Scientist: The target is a putative carbohydrate-binding module from an Anaerocolumna protein, annotated under glycosyl hydrolase family 98. Its sequence is: MERTQLLFRTAPGSQALSGGTTTTLTSDFPNGIAVFHYPIIRILFGNRTSSGSSVTFNLIMLQGPELIGRLDSVTLSPGESFTRTYEVPGLALIIDASNNGTSDSYVDAFLYGFGPNKDWNC

The starting design, an 80-residue helical minibinder, is: DKFMKNLEKMAKIQEALSKFETMSPKEFRKFLKKNPKKRRKFRKYVKENLKWLEKKGKTKSANYKLLKRLLKFIDAVAND

Backbone model:
Amino acid sequence: MERTQLLFRTAPGSQALSGGTTTTLTSDFPNGIAVFHYPIIRILFGNRTSSGSSVTFNLIMLQGPELIGRLDSVTLSPGESFTRTYEVPGLALIIDASNNGTSDSYVDAFLYGFGPNKDWNC
Amino acid sequence: DKFMKNLEKMAKIQEALSKFETMSPKEFRKFLKKNPKKRRKFRKYVKENLKWLEKKGKTKSANYKLLKRLLKFIDAVAND
Repeated sequence: MERTQLLFRTAPGSQALSGGTTTTLTSDFPNGIAVFHYPIIRILFGNRTSSGSSVTFNLIMLQGPELIGRLDSVTLSPGESFTRTYEVPGLALIIDASNNGTSDSYVDAFLYGFGPNKDWNC
Repeated sequence: DKFMKNLEKMAKIQEALSKFETMSPKEFRKFLKKNPKKRRKFRKYVKENLKWLEKKGKTKSANYKLLKRLLKFIDAVAND
């Protein structure tokens, strides 16, 4: 089996975001999510149909103690979801989400790591 | 380098959580018994993260509760 690891998810149920706020979804882990073991990662972001506002997700990369910058920025309307796979040149990732309106929104985020296939590298 | 050491600690916590959530309890118990050095590192770093969350007042979060359950599981294996 290829090594697929769930590295991070928002808590079961959805993460509530008050209008106009930005929340660091990975904040329970003070140095972000370690990804240096995985050449490839995949994200799944969702803004639930019950949300009242669009949400912008930022995927932020660290290569050392200083932030390198946003690897991606994705804006989702209520009911939309997004997935993308990245080749990761950094050490850790931080995910934040900004509620762009005045109504509460409810979001989900997942981060998976994929190790190299031994057959691929051998 | 302190940054890399902290990331390696986080990687251990992530590994422990992943195994706790994806392996059966029987399989994870067997893994921990066969790998006492990893068991001790998992325990140490999970406990450190719990203390950090307590310092930040984040004791009601689902991640805090999950880490507490994980710590209890690891301790039960150590007492076998």

Where does it sit?

Colleague: Across several loops and strands. The binder's first helix lies against the target's Ala34, Phe36 and Leu91, while its third and fourth helices meet the loop carrying Asp28 and Phe29. All structures and outcomes here come from computation, and none is measured. Each step makes substitutions in the parent, the best binder design so far.

Scientist: Are Met10 to Lys and Leu53 to Phe a help, a hindrance or neither?

Colleague: A large predicted hindrance, with no reliable binding pose. In the parent, Met10 in helix 1 rests on the target's Phe29, and Leu53 in helix 3 on its Asp28. Lysine puts a charge into a greasy contact and phenylalanine adds bulk; either could be responsible.

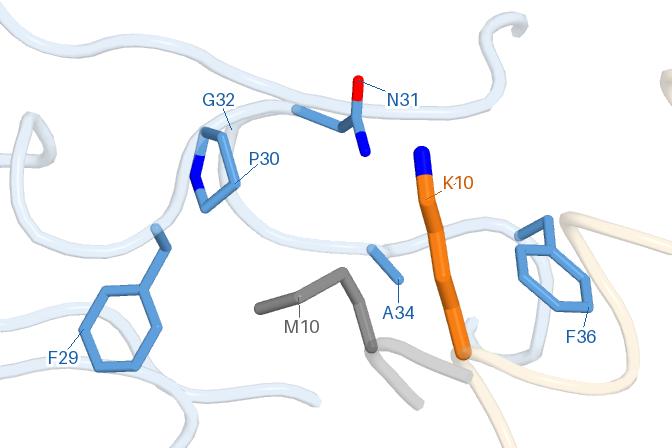
Met10 to Lys, laid onto the parent's pose near the target's Phe29 and Pro30, with the old side chain gray, the new one orange and target residues blue. Dashes in these pictures mark polar contacts in a single prediction; only those that persist from model to model count as bonds in the text.

Scientist: How do Ser61 to Asn and Leu66 to Arg compare with the parent?

Colleague: They probably outperform it, and both are carried forward. Loop residue 61 goes from grazing the target's Asp28 to hydrogen bonding with it. In helix 4, Leu66 had no stable contact, whereas arginine reaches the target's Ala11 and Pro12 and hydrogen bonds to its Arg9 backbone. These gains seem to outweigh bringing two positive charges together.

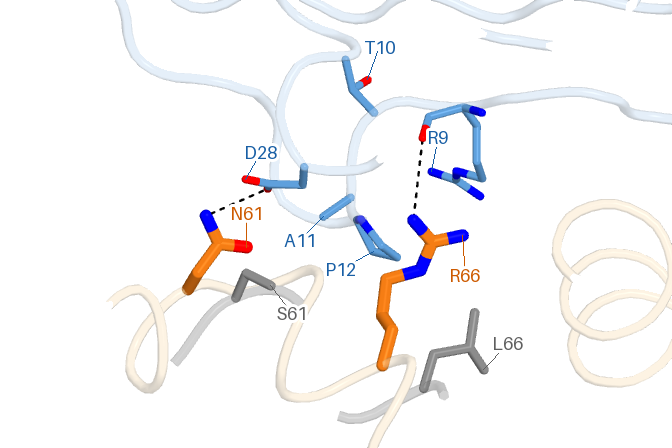
Leu66 to Arg and Ser61 to Asn, with the target's Arg9, Ala11, Pro12 and Asp28.

Scientist: Do Leu7 to Phe and Ser18 to Tyr make a better binder?

Colleague: No, a far poorer one is predicted, without a dependable pose. Both lie in helix 1. Leu7 nestles among the target's Asn31, Ala34, Phe36, Leu91 and Ala92, where a ring may not fit. Ser18 only brushes the target's Gln5 and Leu6, but tyrosine is much larger and could also interfere.

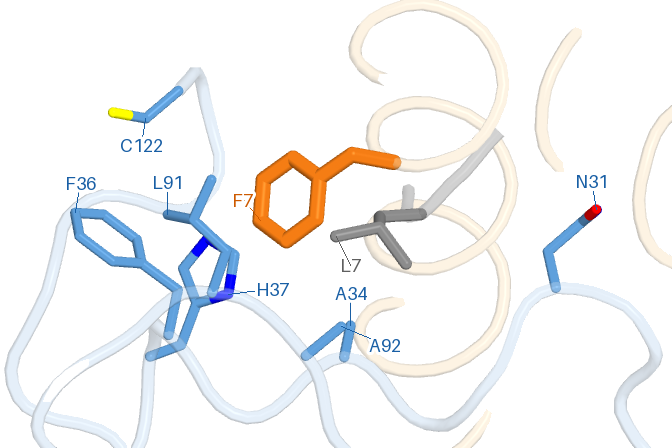
Leu7 to Phe, with the target's Ala34, Phe36, Leu91 and Ala92.

Scientist: Is Asn63 to Arg an improvement?

Colleague: No, it is modelled as a big setback, and the pose becomes uncertain. Asn63, in helix 4, hydrogen bonds to the target's Asp28 and sits against Phe29. Arginine might seem a natural partner for aspartate, but is probably too long for this spot.

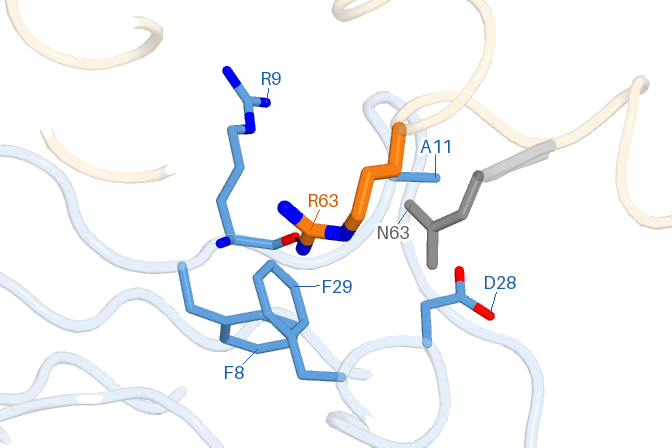
Asn63 to Arg, with the target's Arg9, Asp28 and Phe29.

Scientist: How do Asn6 to Phe and Gln14 to Met alter the interaction?

Colleague: It is predicted to be greatly diminished, with no trustworthy placement. In helix 1, Asn6 touches the target's Asn31, and Gln14 lies on its Ile33 and Ala34, hydrogen bonding to the Ala34 backbone. Methionine cannot replace that amide bond partner, though the new ring at 6 may matter too.

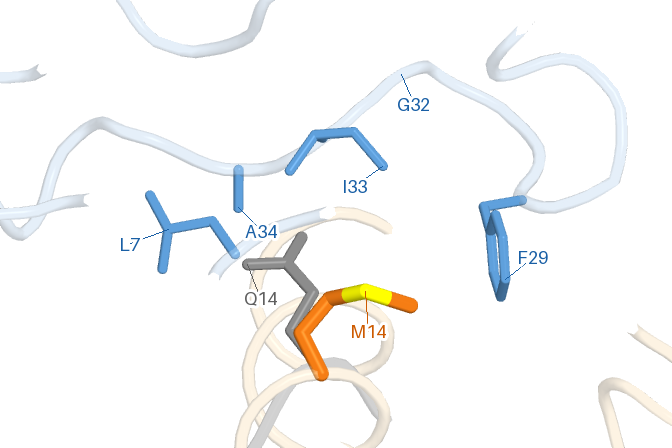
Gln14 to Met, with the target's Ile33 and Ala34.

Scientist: What is your verdict on Met10 to Lys, Asn61 to Lys and Leu67 to Trp?

Colleague: A major hindrance in the prediction, which finds no convincing pose. Met10 contacts the target's Phe29 and Asn31, Asn61 bonds to its Asp28, and Leu67, in helix 4, skims its Phe29. Lysine at 10 again accompanies a collapse, but again it is not alone.

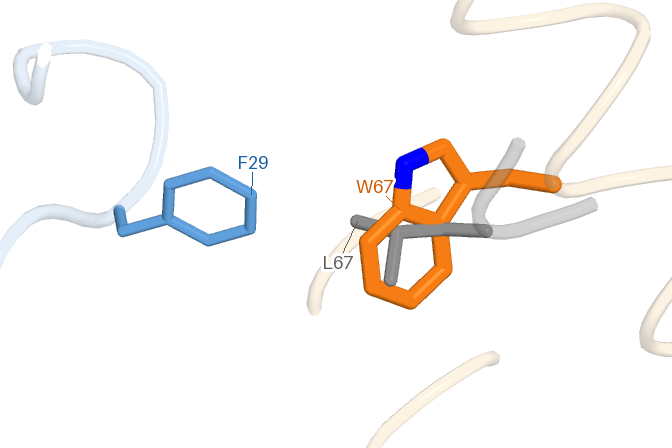
Leu67 to Trp, laid onto the parent's pose beside the target's Phe29.

Scientist: How would you evaluate Leu7 to Ile, Ala62 to Glu and Leu67 to Tyr?

Colleague: They probably underperform the parent by a wide margin, leaving the pose unresolved. Isoleucine reshapes a residue tucked into the target's hydrophobic patch. Ala62, in helix 4, and Leu67 only graze the target's Ala11 and Phe29, respectively, and larger replacements might crowd them. The three effects cannot be separated.

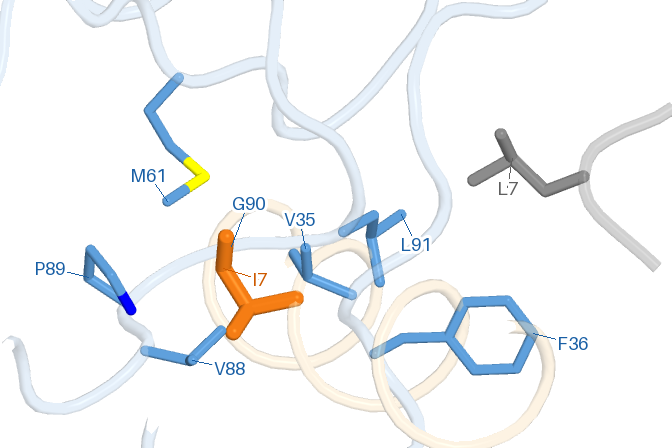
Leu7 to Ile, laid onto the parent's pose, with the target's Phe36 and Leu91.

Scientist: Is the version with Lys58 to Arg and Arg66 to Asn a better binder?

Colleague: No, it is expected to be much poorer, with no clear docking position. Loop residue Lys58 forms a salt bridge with the target's Asp28, and arginine keeps the charge but changes the geometry. Asparagine is probably too short to reproduce Arg66's contacts with the target's Arg9, Ala11 and Pro12.

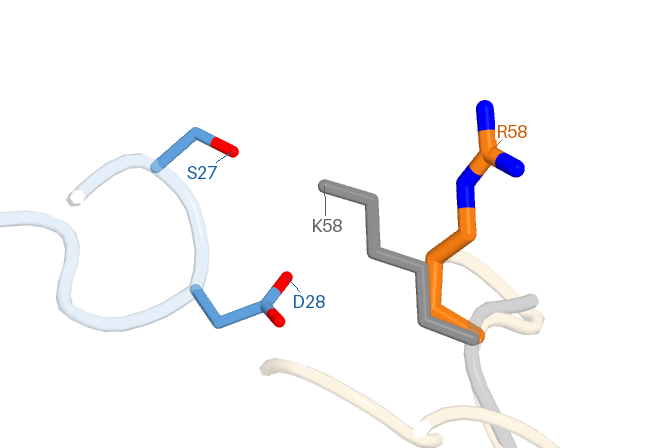
Lys58 to Arg, laid onto the parent's pose, with the target's Ser27 and Asp28.

Scientist: Do Glu8 to Ile and Lys12 to Trp improve on the parent?

Colleague: Yes, a predicted improvement, and both are kept. In helix 1, Glu8 touched the target's Phe36 and Lys12 had no lasting contact. Both new side chains meet the target's Trp120, and Trp12 also reaches Asn121. The binder's Ala11 gains contacts with Phe36 and Trp120, and its Glu15 hydrogen bonds to Trp120. Covering that aromatic ring with nonpolar groups plausibly explains the gain.

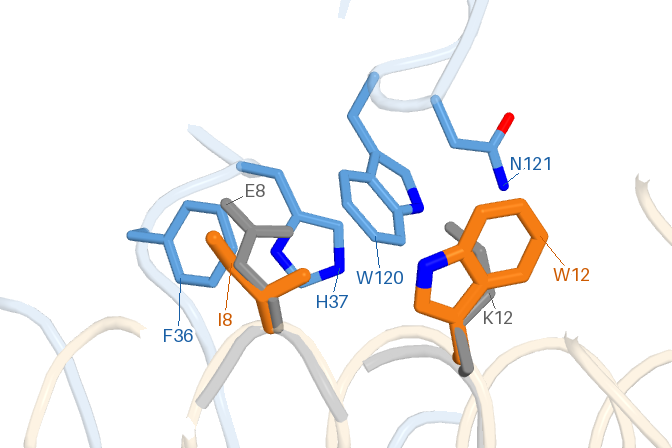
Glu8 to Ile and Lys12 to Trp, with the target's Phe36, Trp120 and Asn121.

Scientist: What does Asn61 to Ser do to the interaction?

Colleague: It leaves the computed interaction about the same, so the parent stays. Serine's hydroxyl hydrogen bonds to the target's Asp28, as asparagine did. In this setting either small donor seems to serve.

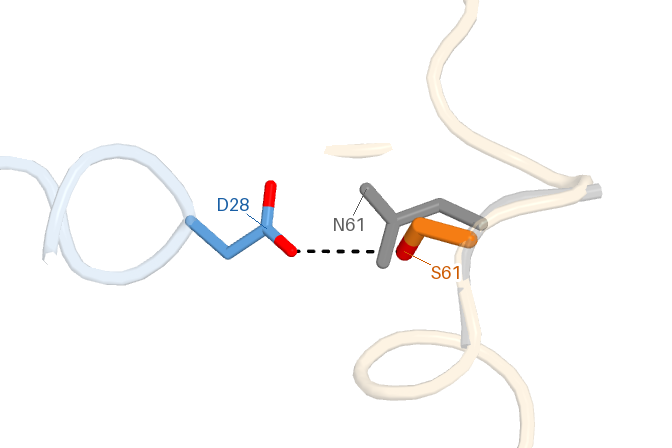
Asn61 to Ser, with the target's Asp28.

Scientist: Do Asn49 to Leu, Asn61 to Ser and Asp80 to Glu help or hinder?

Colleague: They are predicted to help, and all three enter the parent. In helix 3, residue 49 trades a hydrogen bond to the target's Asp28 backbone for packing against Phe29 and Pro30, nonpolar partners that suit leucine. The binder's Met10 also gains contact with Pro30. Serine alone was neutral, and residue 80 has no steady target contact before or after, so leucine is the likeliest contributor, though it is not isolated.

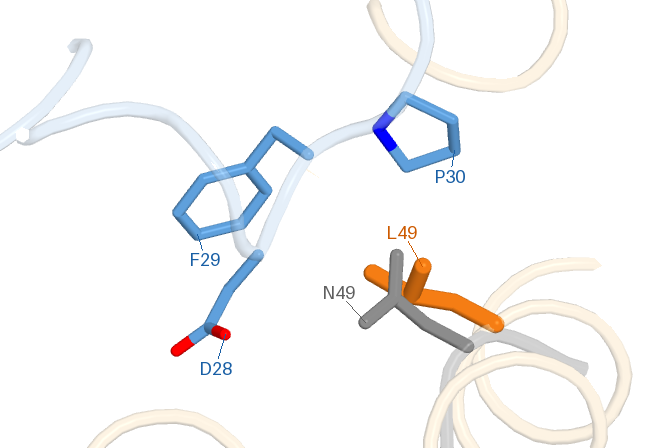
Asn49 to Leu, with the target's Asp28, Phe29 and Pro30.

Scientist: How do Lys58 to Phe and Ser61 to Ala measure up?

Colleague: They probably fall far below the parent, and no pose is well supported. Lys58 hydrogen bonds to the target's Ser27 and pairs with Asp28, which also accepts a hydrogen bond from the binder's Ser61. Neither replacement can make these bonds, likely depriving the carboxylate of two partners.

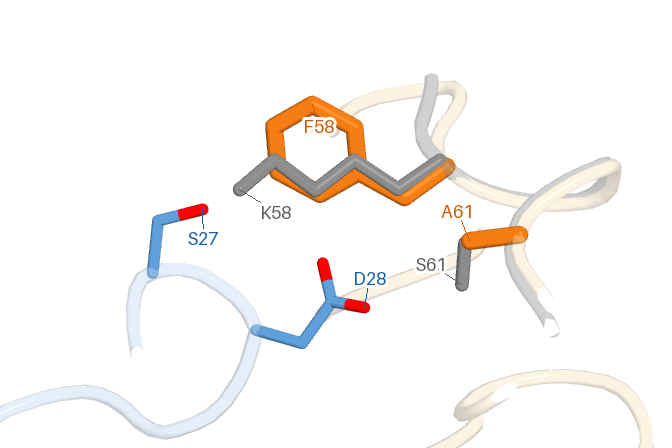
Lys58 to Phe and Ser61 to Ala, laid onto the parent's pose, with the target's Ser27 and Asp28.

Scientist: Would Gln14 to Tyr and Asn63 to Ile give a better binder?

Colleague: No, the model gives a far poorer one and cannot place it securely. Both substitutions remove a hydrogen-bonding amide, one facing the target's Ala34 backbone and the other its Asp28. Either loss, or the altered shapes, could be the cause.

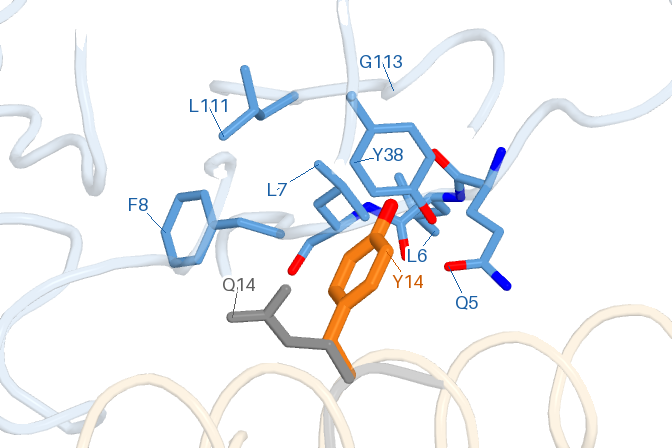
Gln14 to Tyr, laid onto the parent's pose, with the target's Gln5, Leu6, Leu7 and Phe8.

Scientist: Is Asn63 to Ala an advance?

Colleague: No, it is a predicted step backward. Alanine still touches the target's Asp28 and Phe29, but the hydrogen bond disappears, as does the contact between the binder's Trp52 and Asp28. A small residue apparently fits, while a polar group adds something useful.

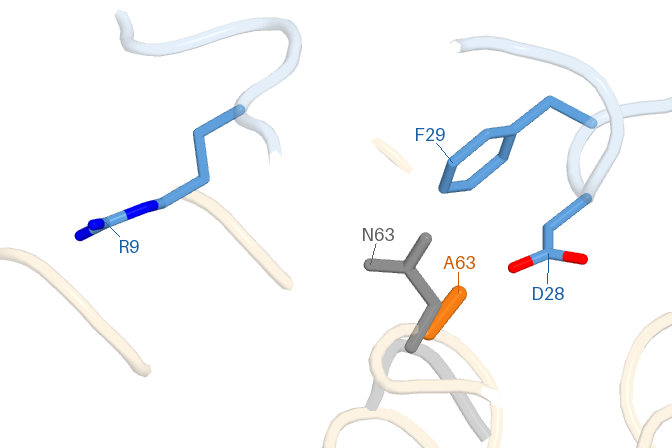
Asn63 to Ala, with the target's Arg9, Asp28 and Phe29.

Scientist: How do Leu7 to Ile and Asn63 to Asp affect the interaction?

Colleague: It is predicted to be essentially unaltered, so the parent is retained. Ile7 keeps the target's Ala34 and Phe36, exchanging Leu91 and Ala92 for Asn31. Asp63 keeps asparagine's packing but loses the hydrogen bond and puts a negative charge near the target's Asp28. The contacts do not explain why that is tolerated, though size and polarity may matter more than the bond. Isoleucine alone now seems an unlikely cause of the earlier collapse.

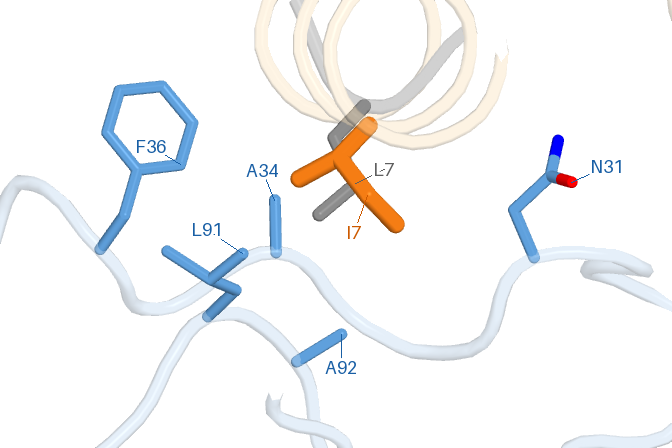
Leu7 to Ile, with the target's Asn31, Ala34, Phe36, Leu91 and Ala92.

Scientist: And your verdict on Ala62 to Asp?

Colleague: A help, according to the prediction, and it is carried forward. Both side chains lie against the target's Ala11, so the contacts do not account for the gain. Aspartate often stabilizes the beginning of a helix, which is one possibility here.

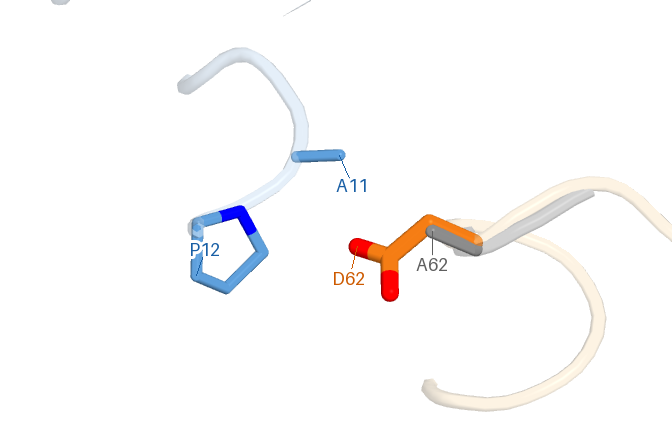
Ala62 to Asp, with the target's Ala11 and Pro12.

Scientist: How do Glu15 to Leu, Ser18 to Leu and Leu53 to Phe compare with the parent?

Colleague: They probably underperform it badly. Residue 15 gives up hydrogen bonds to the target's Trp120 and Asn121 and touches Cys122 instead. Residues 18 and 53 still meet the target's Gln5 and Asp28, respectively, but the binder's Trp12 loses Asn121 and its Leu49 loses Phe29. The missing hydrogen bonds are a plausible cause, although Phe53 has now appeared in two poor variants.

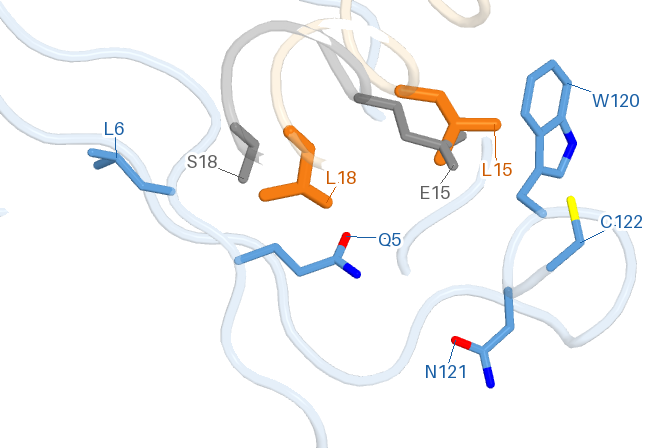
Glu15 to Leu and Ser18 to Leu, with the target's Gln5, Trp120, Asn121 and Cys122.

Scientist: Which design is best overall?

Colleague: The parent that acquired Asp62. It also carries Ile8, Trp12, Leu49, Arg66 and Glu80, with residue 61 back at serine. It is predicted to bind far better than the start, with a confidently modelled interface. Its sequence is: DKFMKNLIKMAWIQEALSKFETMSPKEFRKFLKKNPKKRRKFRKYVKELLKWLEKKGKTKSDNYKRLKRLLKFIDAVANE

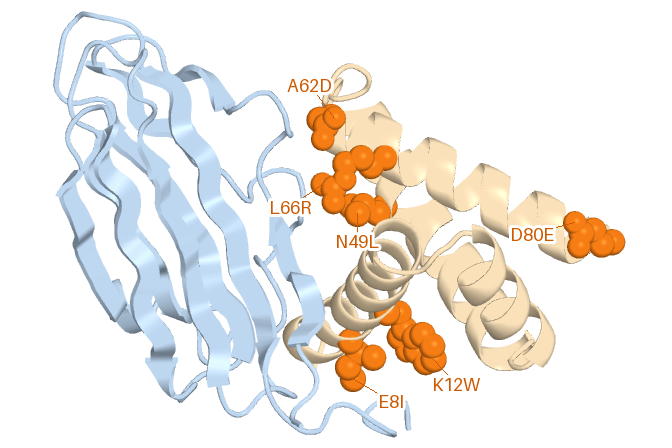
The whole final complex, with the target pale blue, the binder pale orange and side chains that differ from the start as orange spheres.

Scientist: So what does this target want from a binder?

Colleague: The predictions favor nonpolar cover for its hydrophobic patches: Phe3 and leucine or possibly isoleucine at 7 for the target's Leu91 and Phe36 region, Ile8 and Trp12 for its Trp120, and Met10 and Leu49 for its Phe29 and Pro30.

They also favor well-placed polar groups. The target's Asp28 is served by the binder's Lys58, serine or asparagine at 61, and a compact polar residue at 63. The binder's Gln14 bonds to the target's Ala34 backbone, and its Glu15 to Trp120 and Asn121. Asp62 and Arg66 suit the edge near the target's Ala11 and Arg9.

The clearest things to avoid are arginine or alanine at 63. The predictions also discourage stripping polar groups from 14, 15, 58 and 61, lysine at 10, and aromatic rings at 7, 53 and 67, but those warnings rest on combined substitutions.